Scientist: The target is a polymerase beta nucleotidyltransferase domain-containing protein from Bacillota.

Target sequence: MQPELNINAVVEYLKEQTDLAAAYLFGSFARSRARRNSDVDIAILFSQPDGDKFARFERRLDLEIALEKVVRRPVQVVDLETASPVLQRQVRKYGILLLEKDHRRRVEFDVRSRRHYFDMQRVYRLRNEAILKTLGD

Starting minibinder: MALFLALLSRPERRPLRRRTRDAFYAYRQPFRSSGDYSDEAEERYLRARAAYMALSALFDELDQ

Folding the sequences together gives this model.
Amino acid sequence: MQPELNINAVVEYLKEQTDLAAAYLFGSFARSRARRNSDVDIAILFSQPDGDKFARFERRLDLEIALEKVVRRPVQVVDLETASPVLQRQVRKYGILLLEKDHRRRVEFDVRSRRHYFDMQRVYRLRNEAILKTLGD
Amino acid sequence: MALFLALLSRPERRPLRRRTRDAFYAYRQPFRSSGDYSDEAEERYLRARAAYMALSALFDELDQ
């Protein structure tokens, strides 16, 4: 049994934020594998894709600390747009959508993220084949 | 530092990541509250932020 998480309180806090297009719960809580010491993992998509990276970083920090007060356990907030392709896929596949304020932006991001992940897989396959060919010599 | 963190498991890295975040947040709060806008104070803050952002990016990379 995973520990209880007050998802409604998380959603209500996130709704008050004016700079989010979408937010997801991911990680162990989203996969029903949370333990008593598990962090709450939140992925956010900012409304403006090209915002100042320093301001976005500080916003992630503020959100983490505020959400920890809401849920009374450690919270990690991830900027979904700048996350690795692997992490983006994890959120797409196993994430639970908590909030969607801008449907078009969310769908456009999802399409770009799927394409980028697929392109990365093709590049890695070609590189691994070259490495194995070199080692076979 | 990067080698040190790479030897830790993800459960071991998460508390450390949180402690470094909390340390930077504690540093930031007095600076923002003081209203100190001297060029020197701002430069120190921007350096501290840059250092913490680099460390945060390293944690992000290791958790991929």

The structures are computed, so every binding effect is a prediction rather than a measurement.

The first round puts arginine in place of the binder's Ala26. Would swapping the parent for this variant improve our hit?

Colleague: No, it's predicted to be a lateral change. Neither side chain keeps in contact with the target from this spot on the binder's second helix. The starting design remains the parent.

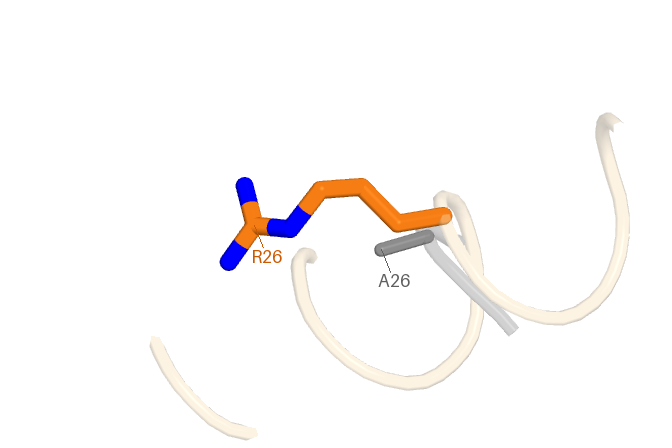
Arginine (orange) in place of the binder's Ala26 (gray), with no target residue (blue in close-ups) near enough to draw. Throughout, dashed lines are the polar contacts of just the one model drawn; a bond that most other predictions lack is treated as absent in the text.

Scientist: Give me a call on glutamine in place of the binder's Arg21, with tryptophan in place of Tyr45: keep, cut, or indifferent?

Colleague: Cut; predicted binding is far worse. In the parent, Arg21 forms salt bridges with the target's Glu64 and Glu68, lies against its Leu61 and hydrogen-bonds to its Val75 backbone. Binder Tyr45, on the third helix, hydrogen-bonds to target Glu58. The variant can't be placed reliably, and either mutation could be responsible.

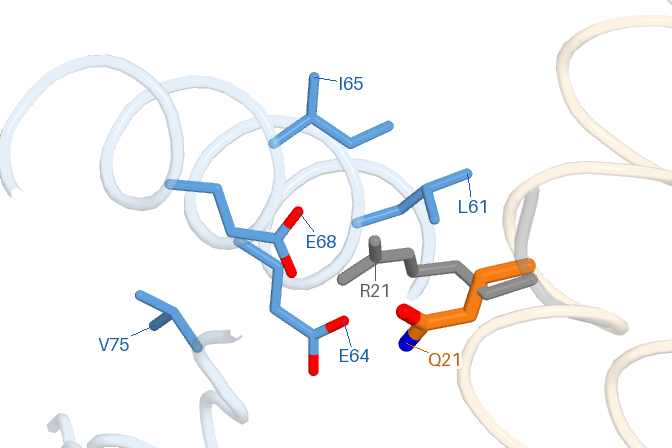
Glutamine in place of binder Arg21, with target Leu61, Glu64, Glu68 and Val75.

Scientist: Claim: a binder with lysine in place of Arg28 and histidine in place of Tyr52 binds about as well as the parent. True or false?

Colleague: False; it's predicted to bind far worse, with no dependable placement. The parent's Arg28 pairs with target Glu58 and Asp62, while its Tyr52 rests on target Phe57. Lysine keeps the charge, so arginine's forked tip, tyrosine's larger ring, or both may matter.

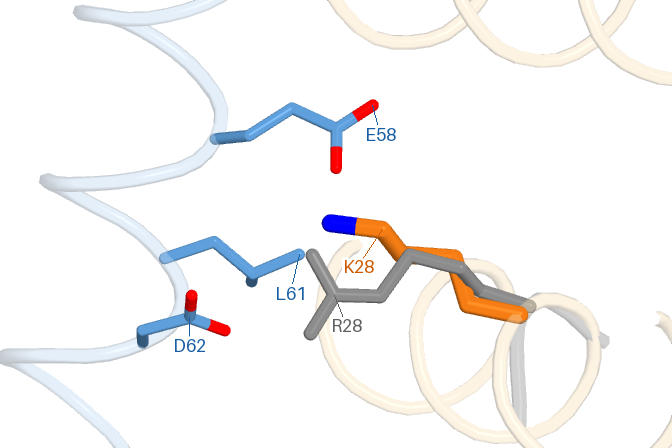
Lysine in place of binder Arg28, with target Glu58, Leu61 and Asp62.

Scientist: Would histidine in place of Arg14, plus leucine in place of Tyr52, improve our binder?

Colleague: No, a large predicted setback. Binder Arg14 forms salt bridges with target Asp39 and Asp41, which a mostly neutral histidine is unlikely to sustain. Leucine also removes the ring beside target Phe57. How this variant would sit is unclear.

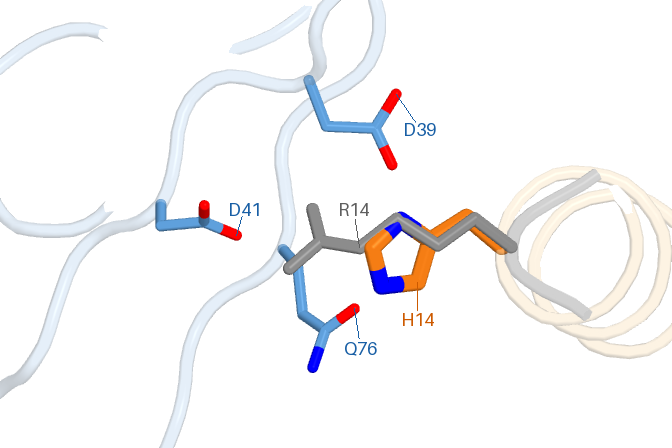
Histidine in place of binder Arg14, with target Asp39, Asp41 and Gln76.

Scientist: What's your call on glutamine in place of the binder's Arg17 and leucine in place of Phe24?

Colleague: Cut; modelled binding worsens sharply. Binder Arg17 touches target Gln76 but sits near the target's like-charged Arg60, and binder Phe24 leans on target Leu61. Any relief from repulsion may be outweighed by lost packing, though there's no trustworthy pose to check.

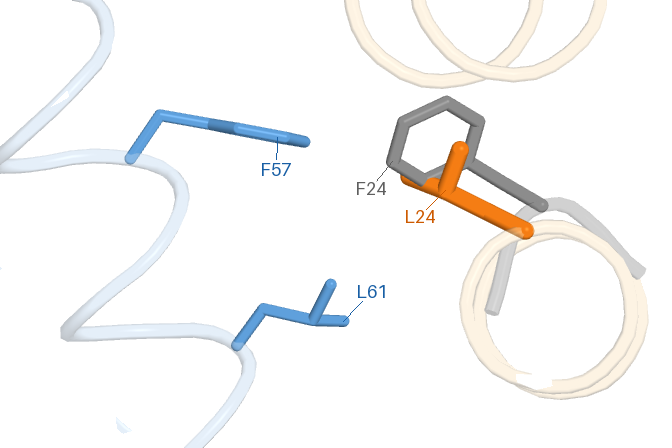
Leucine in place of binder Phe24, with target Phe57 and Leu61.

Scientist: True or false: leucine in place of the binder's Arg14 and isoleucine in place of Arg21 leave binding about equal?

Colleague: False; expected binding is far worse, and the binder's position becomes uncertain. Hydrocarbon side chains can't form the parent's salt bridges to target Asp39, Asp41, Glu64 and Glu68, which probably leaves those acids without partners.

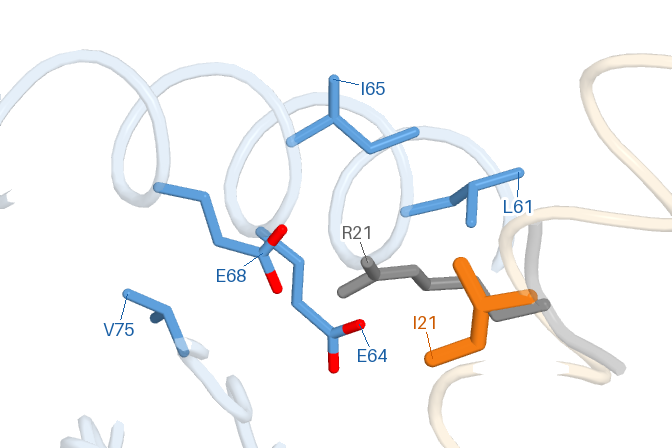
Isoleucine in place of binder Arg21, with target Leu61, Glu64, Ile65 and Glu68.

Scientist: Would histidine in place of the binder's Gln64 be an improvement?

Colleague: No, a sideways move in the predictions. The terminal glutamine only grazes target Ser84. Histidine nestles against target Phe26 and Leu87 and hydrogen-bonds to target Gln76, as binder Arg17 now does too. The contacts don't explain why this brings no gain.

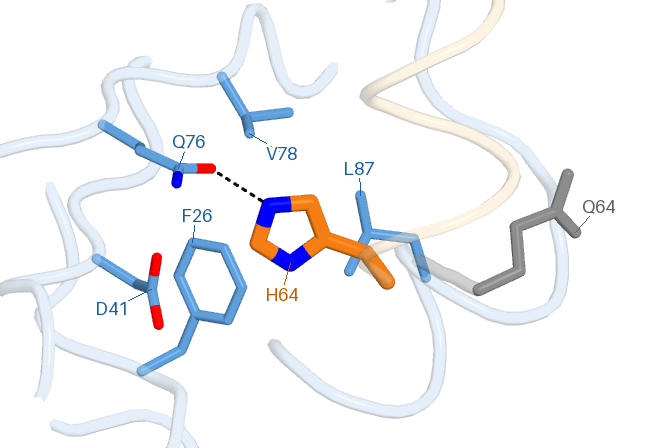
Histidine in place of binder Gln64, with target Phe26, Gln76 and Leu87.

Scientist: Asparagine in place of the binder's Arg28: keep, cut, or indifferent?

Colleague: Cut; predicted binding worsens. The salt bridges to target Glu58 and Asp62 disappear, and asparagine makes no lasting contact. As a lone mutation, this suggests that the position needs reach, positive charge, or both.

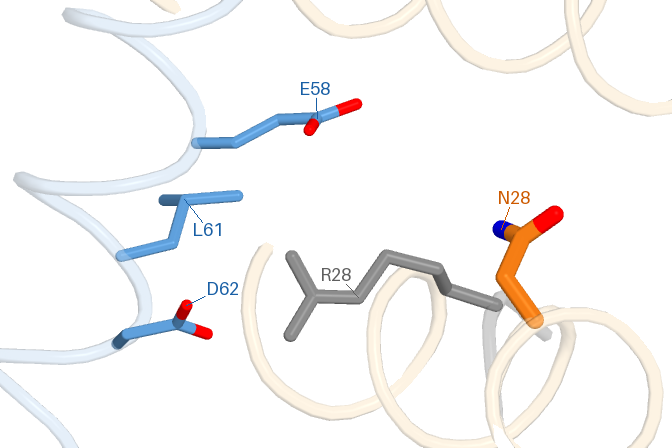
Asparagine in place of binder Arg28, with target Glu58, Leu61 and Asp62.

Scientist: Claim: with aspartate in place of the binder's Ser56, variant and parent bind about equally.

Colleague: False; the variant is predicted to bind better and becomes the parent. From the third helix, aspartate keeps serine's contact with target Phe57 and adds a salt bridge to target Arg60. That pairing apparently outweighs what goes: binder Asp60's bridge to the same arginine, and binder Arg21's hydrogen bond to the target's Val75 backbone.

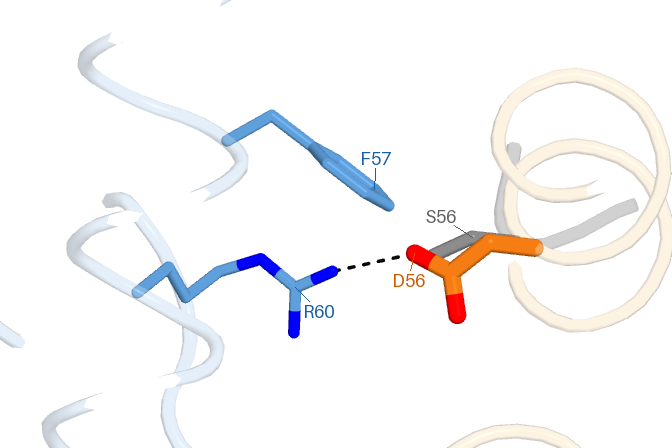
Aspartate in place of binder Ser56, with target Phe57 and Arg60.

Scientist: Would phenylalanine in place of Arg21 improve on this parent?

Colleague: No, a major computed setback, with no reliable pose. The parent's arginine lies across target Leu61 and Ile65 while pairing with target Glu64 and Glu68. A ring might supply the packing, but it can't supply the charge.

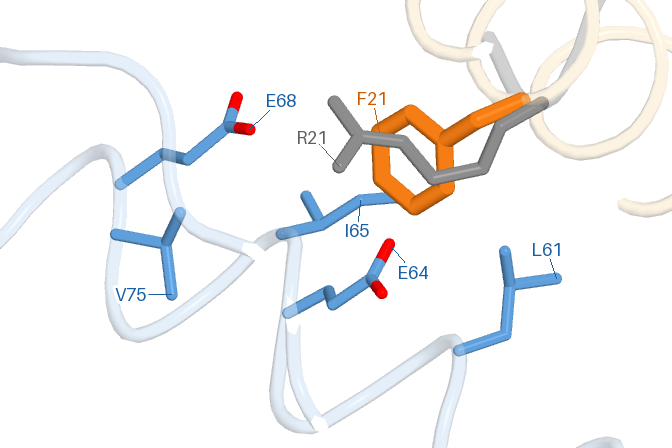
Phenylalanine in place of binder Arg21, with target Leu61, Glu64, Ile65 and Glu68.

Scientist: Give me a call on tyrosine in place of both Arg14 and Arg21 in the binder.

Colleague: Cut; predicted binding falls steeply, and no clear arrangement emerges. Tyrosine can hydrogen-bond, but that seems a poor substitute for salt bridges to target Asp39 and Asp41 at one site and Glu64 and Glu68 at the other.

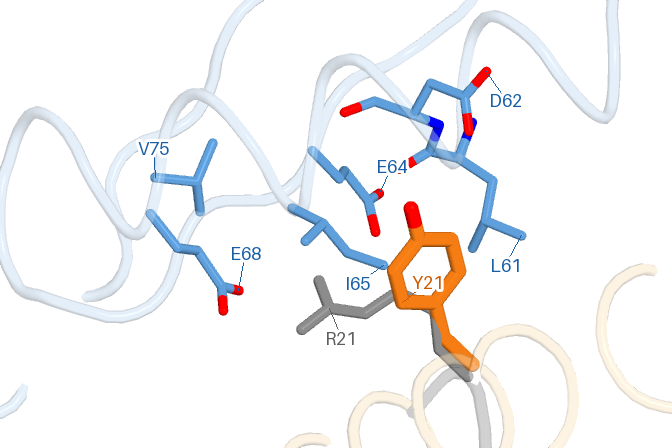
Tyrosine in place of binder Arg21, with target Leu61, Glu64, Ile65 and Glu68.

Scientist: True or false: a binder with glutamine in place of Arg18 and tyrosine in place of Arg28 matches the parent?

Colleague: False; it's modelled to bind far worse. Glutamine trades contact with target Pro74 for a hydrogen bond to target Glu68. Tyrosine touches target Glu58 but forfeits the salt bridges to that residue and target Asp62. Losing them fits the asparagine result, although glutamine may share the blame.

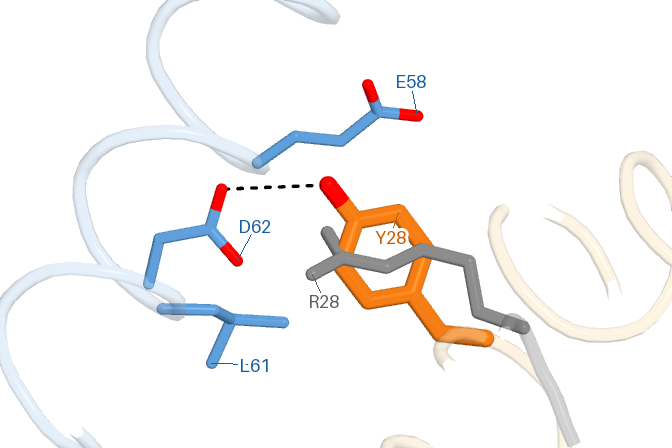
Tyrosine in place of binder Arg28, with target Glu58, Leu61 and Asp62.

Scientist: Would we gain from phenylalanine in place of the binder's Tyr25 and glutamate in place of Met53?

Colleague: No, it's a severe predicted setback. The parent's Tyr25 covers target Leu61 and Ile65, and its Met53 lies against target Phe54 and Phe57. Putting a charge against those rings seems the likelier problem, but the mutations come together and the variant's placement is unresolved.

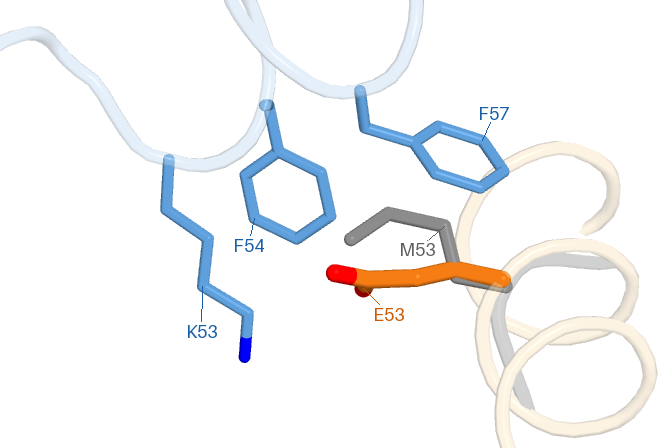
Glutamate in place of binder Met53, with target Lys53, Phe54 and Phe57.

Scientist: Keep, cut, or indifferent on arginine in place of the binder's Ala2, with tyrosine in place of Phe24?

Colleague: Keep; predicted binding improves, and both mutations join the parent. Tyrosine preserves the contact with target Leu61 and also touches and hydrogen-bonds to target Glu58. Binder Arg28 now packs against that glutamate, while binder Arg49 loses its salt bridge to it. Position 2, on the first helix, has no stable contact either way, so tyrosine is the likelier contributor, though it isn't tested alone.

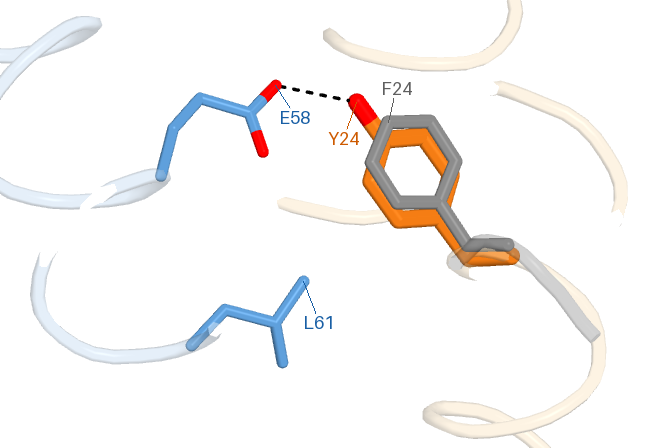
Tyrosine in place of binder Phe24, with target Glu58 and Leu61.

Scientist: Claim: asparagine in place of the binder's Ala50 makes little difference.

Colleague: True, predicted binding is about equal. Alanine has no regular partner and asparagine merely brushes target Phe54, presumably too lightly to matter. The parent stays.

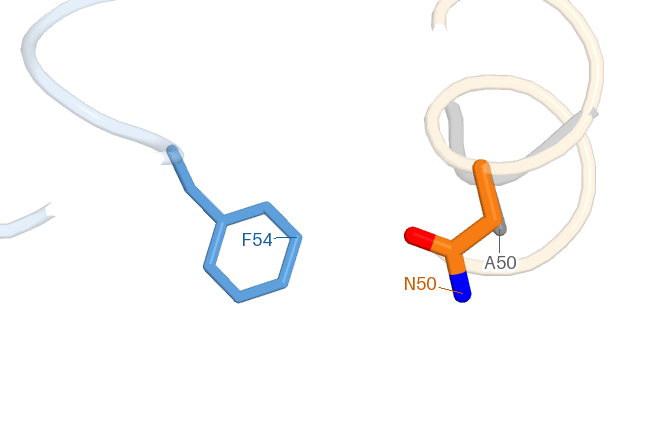
Asparagine in place of binder Ala50, with target Phe54.

Scientist: Would a binder with leucine in place of Arg49 and tyrosine in place of Met53 beat the parent?

Colleague: No, the computed change is lateral, so neither is kept. Leucine extends arginine's contact with target Phe54 to Phe57 and Glu58. Tyrosine keeps methionine's contacts with both rings and adds target Lys53. Meanwhile binder Arg14 loses its packing against target Asp39, its salt bridge to target Asp41 and its hydrogen bond to target Gln76, which may cancel any gain.

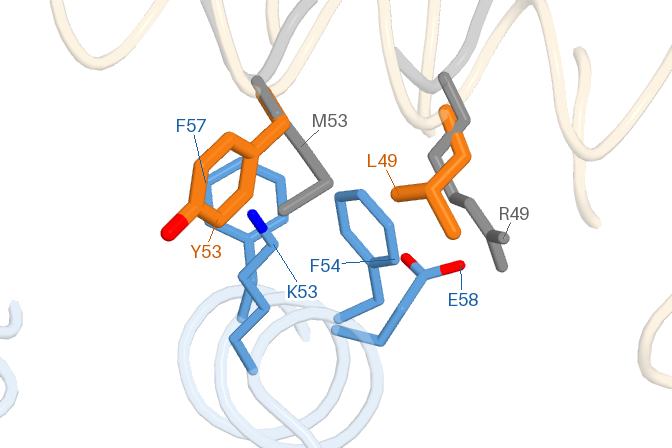
Leucine in place of binder Arg49 and tyrosine in place of Met53, with target Lys53, Phe54, Phe57 and Glu58.

Scientist: Your call on glycine in place of the binder's Pro30 and alanine in place of Leu55?

Colleague: Keep; modelled binding improves, and this becomes the parent. The contacts don't explain it: neither position engages the target steadily, before or after. The binder even loses Arg14's hydrogen bond to target Gln76, Arg28's packing against target Glu58 and Arg32's salt bridge to target Asp62. Removing a proline might relax the second helix, but that's conjecture, and the alanine could matter too.

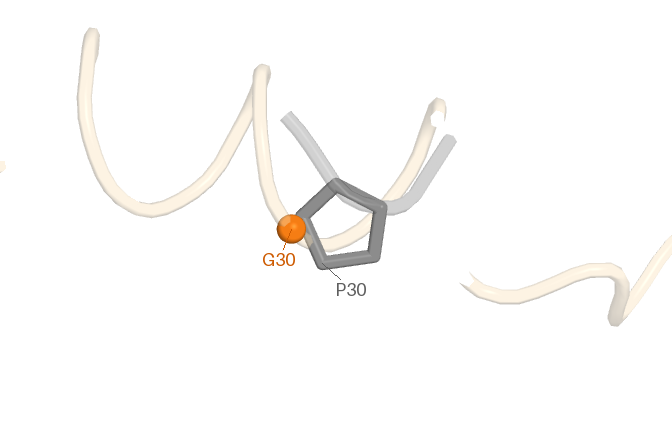
Glycine in place of binder Pro30, with no target residue near enough to draw.

Scientist: True or false: leucine in place of the binder's Met1 and histidine in place of Tyr25 leave binding about equal?

Colleague: False; the variant is expected to bind worse. Histidine still touches target Ile65 but loses target Leu61. Position 1 makes no sustained contact in either form, so the smaller, more polar ring is the likelier cause.

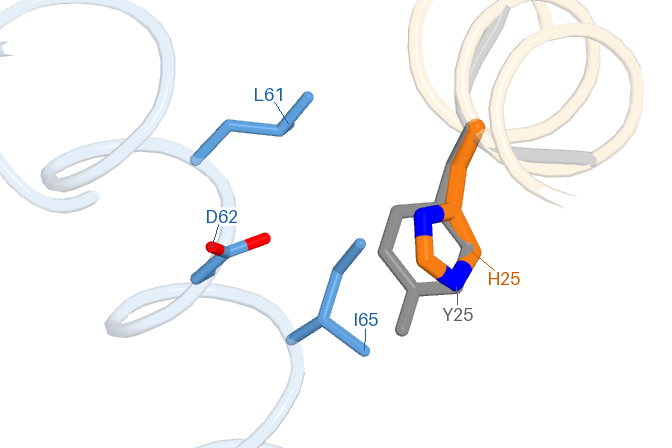
Histidine in place of binder Tyr25, with target Leu61, Asp62 and Ile65.

Scientist: Would histidine in place of Tyr25, this time with leucine in place of Arg49, improve our binder?

Colleague: No, it's a predicted lateral change, and the parent stays. Histidine again loses target Leu61, while leucine spreads from target Phe54 onto Phe57 and Glu58. Binder Arg28 now touches target Leu61, and binder Arg32 regains its bridge to target Asp62. These additions may offset a cost from histidine.

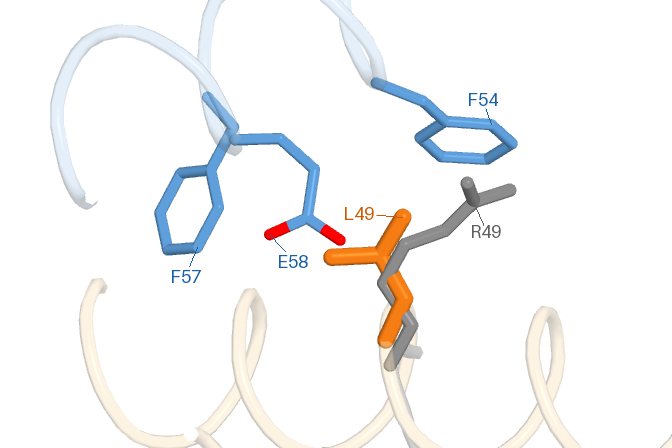
Leucine in place of binder Arg49, with target Phe54, Phe57 and Glu58.

Scientist: Which design is best overall?

Colleague: The current parent, predicted to bind far better than the start, with a confidently modelled interface. It carries arginine in place of Ala2, tyrosine in place of Phe24, glycine in place of Pro30, alanine in place of Leu55 and aspartate in place of Ser56.

Its sequence: MRLFLALLSRPERRPLRRRTRDAYYAYRQGFRSSGDYSDEAEERYLRARAAYMAADALFDELDQ

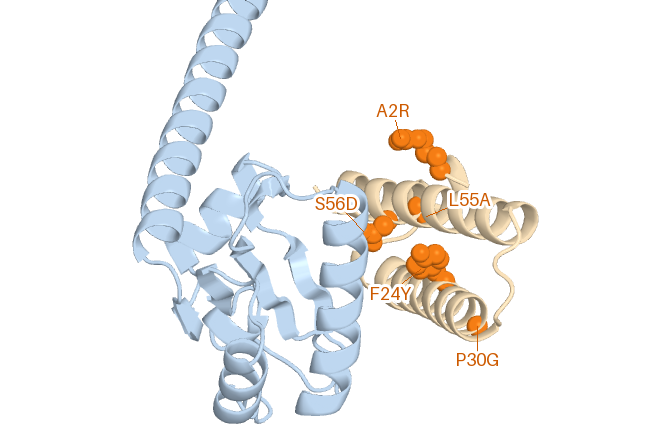
The final complex, with the target pale blue, the binder pale orange and side chains that differ from the start as orange spheres.

Scientist: So what does this target want from a binder?

Colleague: The predictions favor matched charges around a hydrophobic core. On the binder's second helix, that means arginines at 14 and 18 for target Asp39, at 21 for target Glu64 and Glu68, and at 28 for target Glu58 and Asp62. Single mutations support 21 and 28 most directly. Binder tyrosines at 24 and 25 together cover target Leu61 and Ile65, and the binder's Tyr24 and Tyr45 offer hydroxyls to target Glu58.

On the third helix, they favor an aspartate at 56 facing target Arg60, with bulky, largely nonpolar side chains such as binder Tyr52 and Met53 over the target's Phe54 and Phe57 patch. Binder position 49 appears to tolerate leucine.

They argue against neutral replacements for the acid-facing arginines and, less directly, against shrinking the interface rings or putting an acid at binder position 53. Extra contacts at the binder's tail bring no predicted benefit on their own.